Biochemist: What is the target?

Structural biologist: It is the bacterial UPF0122 protein XD52_0841, or possibly one domain of it. The site is largely helical, with hydrophobic side chains bordered by charged ones. Every structure and binding outcome here comes from computation, not measurement.

Biochemist: The target sequence is: MKVDRFFVCLLIDFYGGLLTPNQREIMKLYYEDDLSLGEIAEEFGISRQAVYYTLKRGLNRLKRIEEKLGLVKRFIEHFTLFEEIKREIDAVLNGLPYESRVKLEAILGKIDGLIERGDLLV

The starting binder, a 66-residue minibinder with two helices, is: MSKSDRERLEEAAEALRDAYREFLKEFEDALKELGPEDAEYLERKLRKFLEFMEEIIEVLSEVARQ

A model of the two together, with the target as the first chain:
Amino acid sequence: MKVDRFFVCLLIDFYGGLLTPNQREIMKLYYEDDLSLGEIAEEFGISRQAVYYTLKRGLNRLKRIEEKLGLVKRFIEHFTLFEEIKREIDAVLNGLPYESRVKLEAILGKIDGLIERGDLLV
Amino acid sequence: MSKSDRERLEEAAEALRDAYREFLKEFEDALKELGPEDAEYLERKLRKFLEFMEEIIEVLSEVARQ
Repeated sequence: MKVDRFFVCLLIDFYGGLLTPNQREIMKLYYEDDLSLGEIAEEFGISRQAVYYTLKRGLNRLKRIEEKLGLVKRFIEHFTLFEEIKREIDAVLNGLPYESRVKLEAILGKIDGLIERGDLLV
Repeated sequence: MSKSDRERLEEAAEALRDAYREFLKEFEDALKELGPEDAEYLERKLRKFLEFMEEIIEVLSEVARQ
């Protein structure tokens, strides 16, 4: 848990398909579903040490891909822009007709989903 | 809608268009670094994000013209 969990979840979302299926599944269970090493080991019928090595190798591979491509870092940099867009929308909502207000409120909901939950990367 | 409100929405849409163009270029460059199977995978993941940006730009621009 010394690694930023949100960042690792984004690495898995972006690049997880570039891992082996077992690496990807074990990493999702640990980082996204918060299972312990022991729980994962039991599910896969392997030792806790084998789970640890799989996590370590998977994370290192994801980090190397990100060092080369930089796409997750770039994606995170857009969060500041999306927060600013939310503020601009909020600033105008009260002065809008009903139809326009409904459209912009829908956009606010989608932005919240992206920033808080990463909802657009499946 | 007031003129100030229209300008706010137009500026937001333009900022997002600039970000969209920058990300699209980096996305295309990243695909060149990958083999065809990996590039196909990454393209599918990133296209949904690009479509989300396009939708926001479209709605902001539409409301600004009202």

What happens with aspartate in place of the binder's Glu22 and glutamate in place of its Tyr41?

Structural biologist: The candidate is predicted to bind better and becomes the working design. In helix 2, Tyr41 lay against target Tyr15, Gly17 and Leu18, hydrogen-bonding to the Gly17 backbone. Glu41 still touches Gly17 and forms a salt bridge with target Arg24. In helix 1, the shorter Asp22 loses the bridge to target Arg74. The new charge pair may help, but the two substitutions share the result.

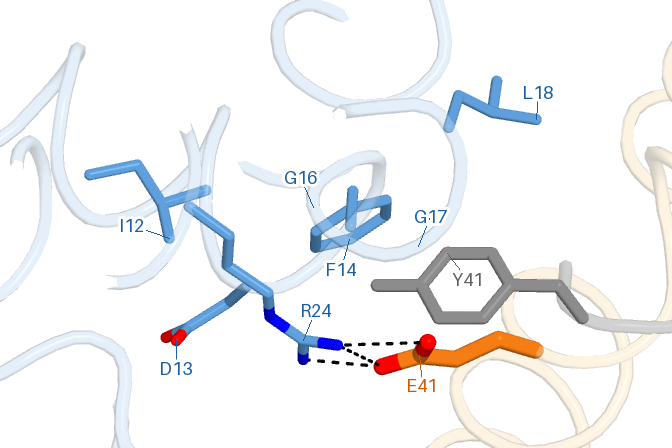
Glutamate in place of Tyr41 near target Gly17, Leu18 and Arg24, with the old side chain gray, the new one orange and target residues blue. Throughout, dashed lines are the polar contacts of just the one model drawn; the text goes by what most predictions agree on, which may be fewer bonds.

Biochemist: What about leucine in place of Glu26, in helix 1?

Structural biologist: Computed binding goes down. Glu26 formed a salt bridge with target Arg74, whereas leucine only rests against Arg74 and Leu71. With Asp22 also out of contact, the arginine may be left without a polar partner.

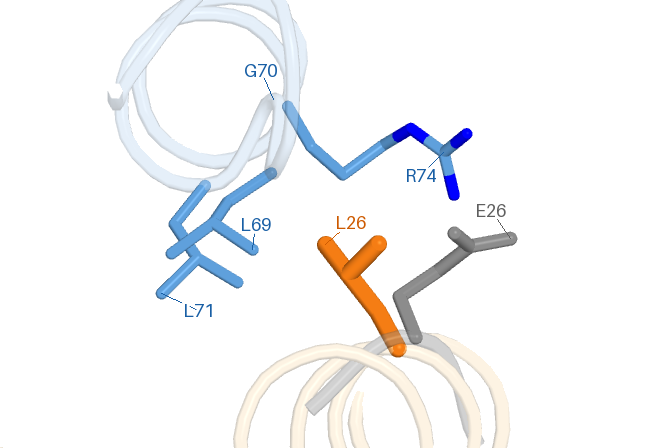
Leucine in place of Glu26, beside target Leu71 and Arg74.

Biochemist: And tyrosine in place of Glu33, further along that helix?

Structural biologist: This candidate is predicted to bind worse. Both side chains touch target Lys68 and Leu69, but tyrosine gives up the salt bridge to Lys68. The cost could lie in that loss or in accommodating a bulky ring.

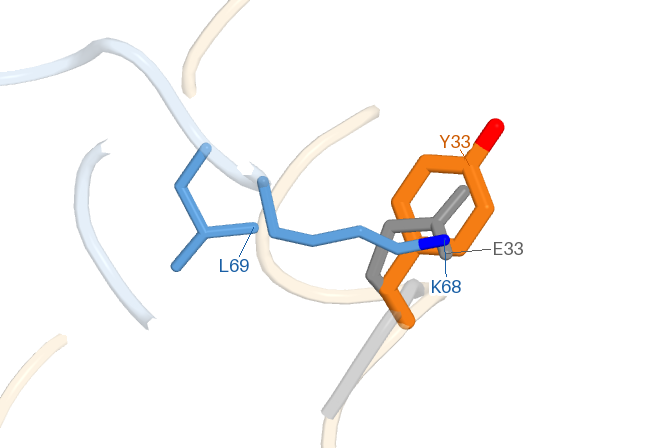
Tyrosine in place of Glu33, beside target Lys68 and Leu69.

Biochemist: How does alanine in place of Glu41 fare?

Structural biologist: It lowers computed binding. Alanine keeps the contact with target Gly17 but cannot pair with Arg24. That suggests the carboxylate is useful, although packing also shifts elsewhere.

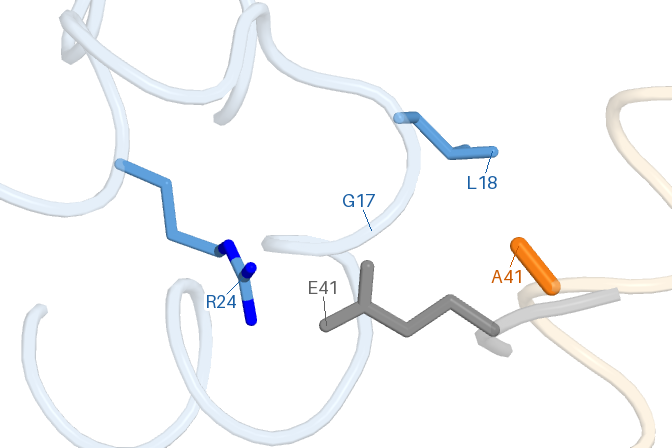
Alanine in place of Glu41, near target Gly17 and Arg24.

Biochemist: What does alanine in place of Phe49 do, midway along helix 2?

Structural biologist: Predicted binding gets worse. The ring sat among target Phe75, Phe82, Leu114 and Leu120, while alanine touches only Phe14 and Phe75. A methyl group probably leaves this hydrophobic pocket underfilled.

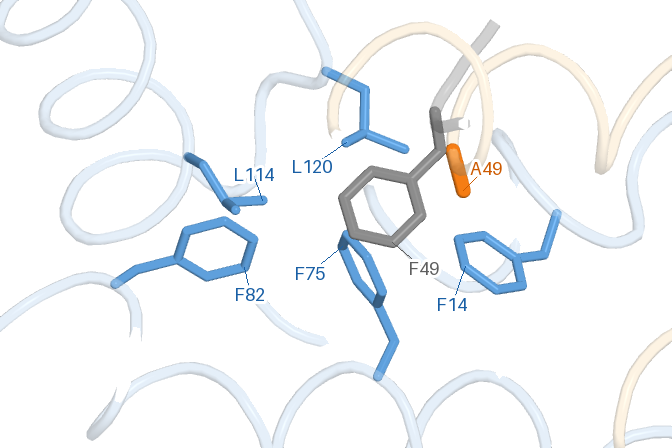
Alanine in place of Phe49, amid target Phe14, Phe75, Phe82, Leu114 and Leu120.

Biochemist: And phenylalanine in place of Leu16, in helix 1?

Structural biologist: Computed binding falls sharply. Leucine nestled against target Phe82 and Ile85. With phenylalanine, the binder cannot be placed reliably, so there are no new contacts to interpret. The rigid ring may simply not fit.

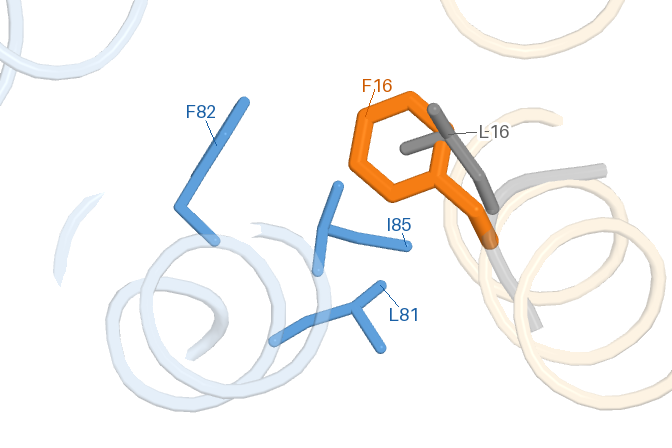
Phenylalanine in place of Leu16, with target Leu81, Phe82 and Ile85.

Biochemist: What about alanine in place of Arg8, early in helix 1?

Structural biologist: It is predicted to bind worse. Arginine formed a salt bridge with target Glu88 and lay along Ala91 and Val92, whereas alanine only grazes Glu88. Reach and charge disappear together, and either could matter.

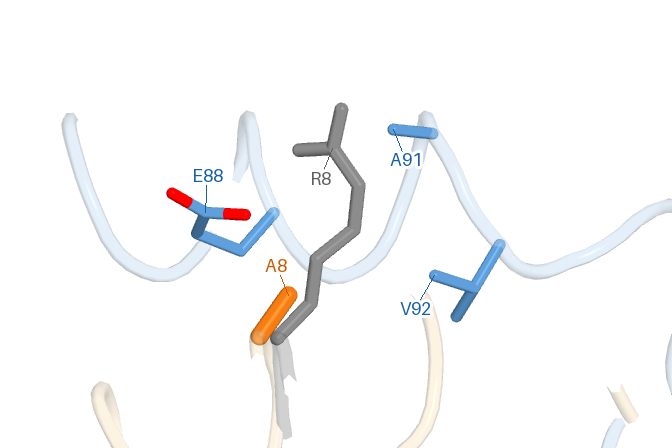
Alanine in place of Arg8, near target Glu88, Ala91 and Val92.

Biochemist: And glutamine in place of Glu26?

Structural biologist: Computed binding is about unchanged, so Glu26 stays. A hydrogen bond to target Arg74 replaces the salt bridge, and the binder's Asp22 now pairs with that arginine. Together they may make up for the lost charge.

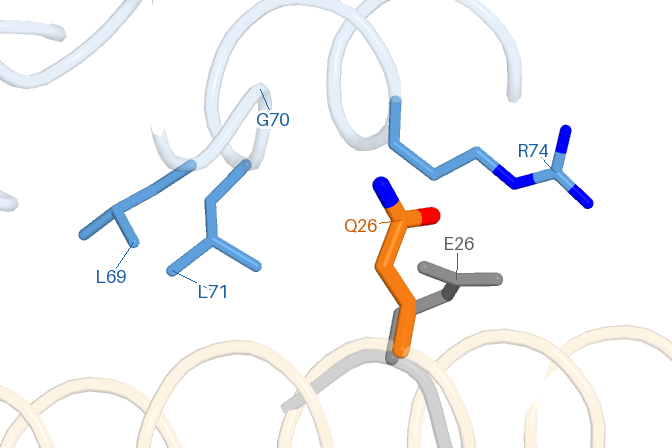
Glutamine in place of Glu26, beside target Leu71 and Arg74.

Biochemist: How does tyrosine in place of Phe49 do?

Structural biologist: It is predicted to bind far better, and this becomes the working design. The ring still meets target Phe75 and Phe82, and now also touches and hydrogen-bonds to His78. The binder's Ala19 comes against His78 too. Tyrosine plausibly fills the pocket while giving the histidine a polar partner.

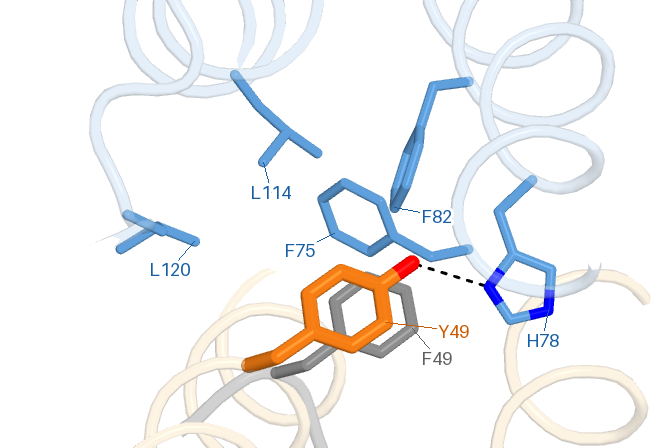
Tyrosine in place of Phe49, among target Phe75, His78 and Phe82.

Biochemist: What about isoleucine in place of Ala12 with lysine in place of Glu33, both in helix 1?

Structural biologist: Predicted binding holds about level, and neither is kept. Ile12 settles against target Ile85 and Glu88, which alanine only brushed. Lys33 trades the salt bridge with target Lys68 for a hydrogen bond to its backbone. The effects might offset each other, or that bridge may be dispensable.

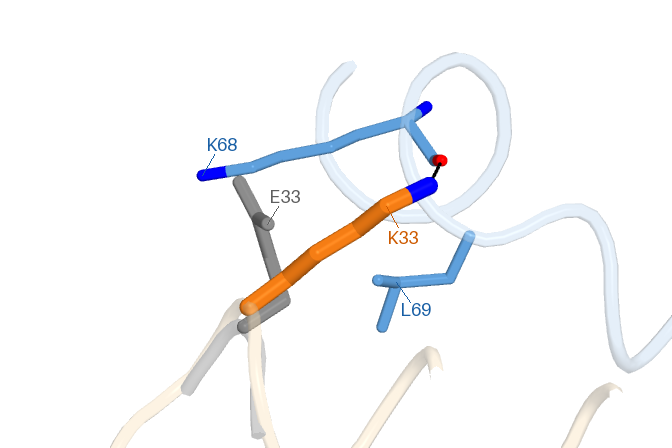
Lysine in place of Glu33, beside target Lys68 and Leu69.

Biochemist: And methionine in place of Leu42, in helix 2?

Structural biologist: Computed binding stays much the same, so leucine remains. It touches target Phe14 and Tyr15, while methionine touches Tyr15 and Leu71. Either hydrophobic side chain seems to suit this patch.

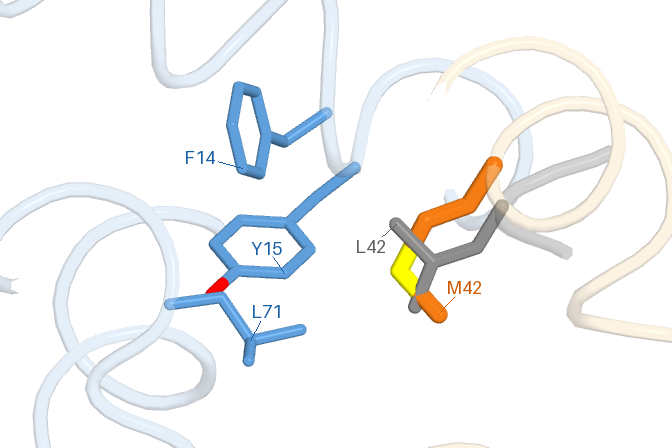
Methionine in place of Leu42, near target Phe14, Tyr15 and Leu71.

Biochemist: What does leucine in place of Glu26 do in the present working design?

Structural biologist: Computed binding goes up this time, and Leu26 is carried forward. Leucine again lies against target Arg74 without a salt bridge, but now the binder's Asp22 supplies one. Its Leu9 and Leu46 also gain contacts with target Leu104 and Leu71, respectively. Leucine may pay off only when a neighbor satisfies the arginine's charge, which would fit the earlier drop.

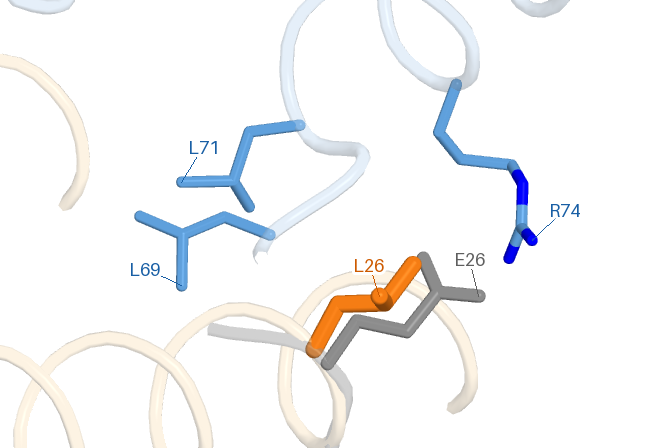
Leucine in place of Glu26, near target Leu69, Leu71 and Arg74.

Biochemist: What about arginine in place of Lys45 with glutamine in place of Met53, both in helix 2?

Structural biologist: The pair is predicted to bind worse. Lys45 formed a salt bridge and a backbone hydrogen bond with target Asp13, and touched Leu120. Arg45 merely rests on Asp13, still near the like charge of target Arg24. Gln53 scarcely reaches target His78, which methionine lay against. Either loss could be responsible.

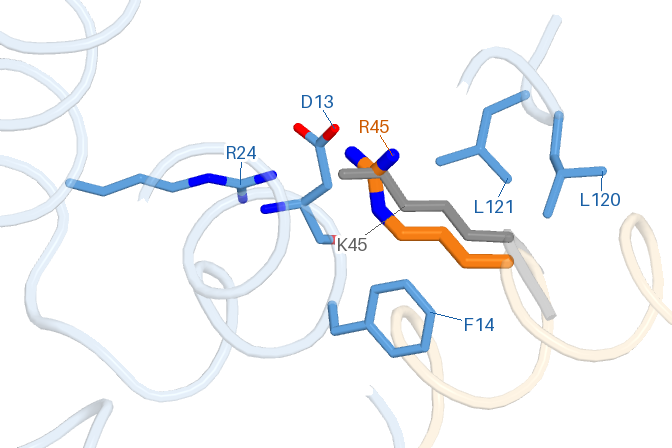
Arginine in place of Lys45, near target Asp13, Arg24 and Leu120.

Biochemist: And isoleucine in place of Leu60, late in helix 2?

Structural biologist: There is no real change in predicted binding, and Leu60 stays. Both isomers contact target Ile89 and Ile107, so this hydrophobic spot appears tolerant of different branching.

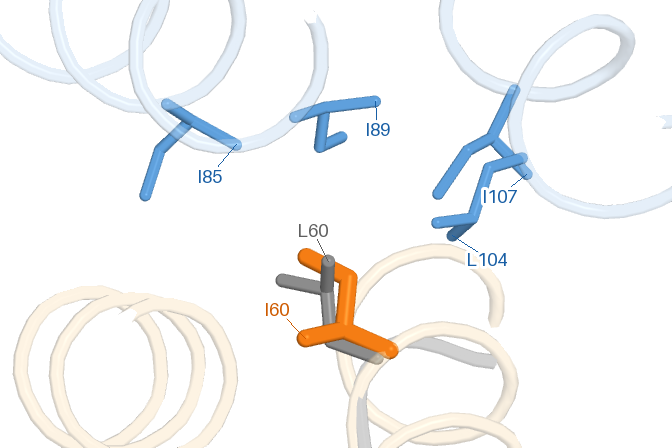
Isoleucine in place of Leu60, beside target Ile89 and Ile107.

Biochemist: How about lysine in place of Leu46, in the same helix?

Structural biologist: Down goes computed binding. Leucine fitted among target Phe14, Leu71 and Leu120, while lysine makes no lasting contact. Its charged tip probably avoids that oily surface.

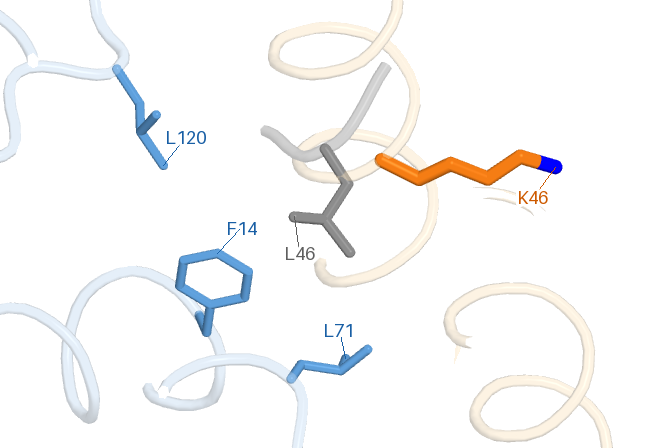
Lysine in place of Leu46, with target Phe14, Leu71 and Leu120.

Biochemist: And isoleucine in place of Glu62, near that helix's end?

Structural biologist: It is predicted to bind about as well, and is not adopted. The salt bridge with target Lys103 vanishes and isoleucine hardly touches that lysine, though the binder's Val63 now does. The bridge may contribute little.

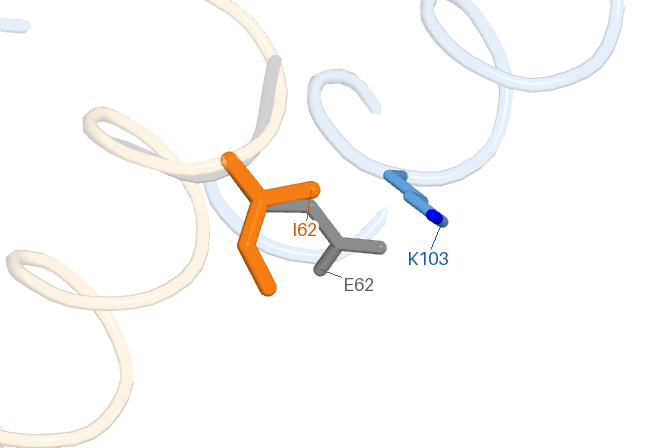
Isoleucine in place of Glu62, near target Lys103.

Biochemist: What happens with lysine in place of Leu42?

Structural biologist: Computed binding drops. Lysine touches target Phe14 and Tyr15 as leucine did, but the binder's Glu41 loses its bridge to target Arg24, and its Lys45 loses the hydrogen bond to the target's Asp13 backbone. Unlike neutral methionine, an added positive charge may unsettle these neighbors.

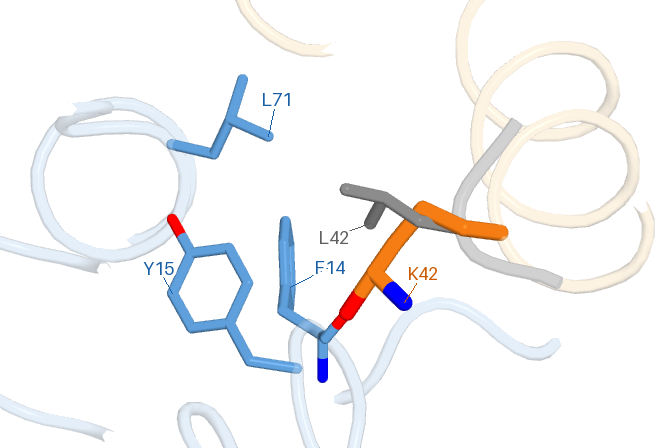
Lysine in place of Leu42, near target Phe14, Tyr15 and Leu71.

Biochemist: And lysine in place of Arg8 with serine in place of the terminal Gln66?

Structural biologist: Predicted binding hardly moves, and neither is retained. Lys8 touches target Val92 without bridging to Glu88, and Ser66 loses glutamine's hydrogen bond to target Ser100. Set beside the alanine result, this suggests that a long, positive side chain at position 8 matters more than the bridge itself.

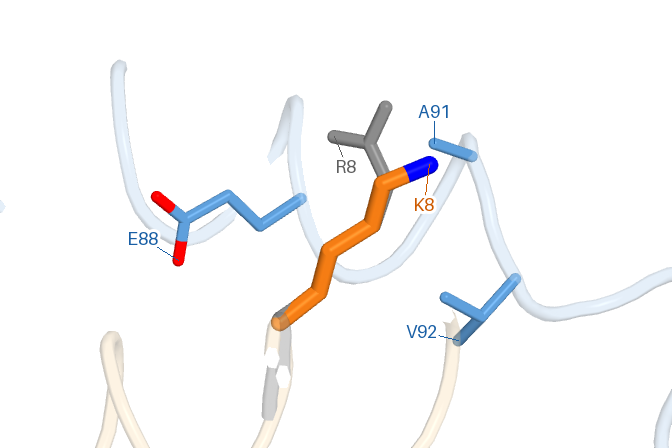
Lysine in place of Arg8, near target Glu88, Ala91 and Val92.

Biochemist: Which design comes out best overall?

Structural biologist: The working design carrying Asp22, Leu26, Glu41 and Tyr49. It is predicted to bind far better than the start, with a confidently modelled interface. Its sequence is: MSKSDRERLEEAAEALRDAYRDFLKLFEDALKELGPEDAEELERKLRKYLEFMEEIIEVLSEVARQ

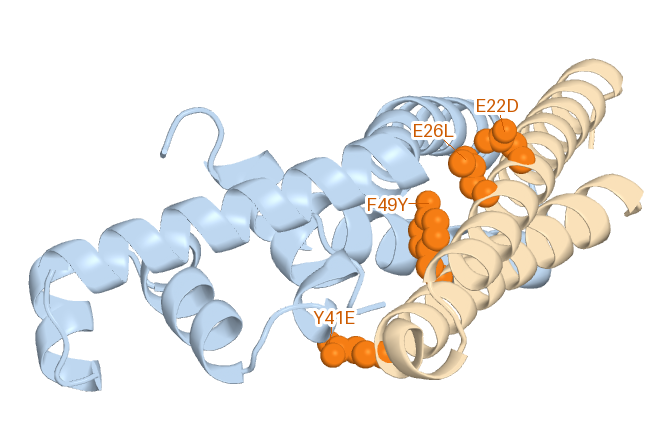
The whole final complex, with the target pale blue, the binder pale orange and the side chains that differ from the start as orange spheres.

Biochemist: So what does this target want from a binder?

Structural biologist: The predictions favor a hydrophobic center with well-placed polar partners. Binder position 49 does best with tyrosine, packing against target Phe75 and Phe82 and hydrogen-bonding to His78. Around it they favor leucine at 16 and 46, leucine or methionine at 42, and leucine or isoleucine at 60. The binder's Phe23, Phe52 and Ile56 also line the interface, though their importance is untested.

Among the charged contacts, the predictions favor glutamate at 41 for target Arg24, a long basic residue at 8, and keeping Lys45 for target Asp13, along with Met53. Leucine at 26 is favored where Asp22 pairs with target Arg74, while the salt bridge at 62 looks optional. They argue against alanine at 8, 41 or 49, lysine at 42 or 46, tyrosine at 33 and, most strongly, phenylalanine at 16.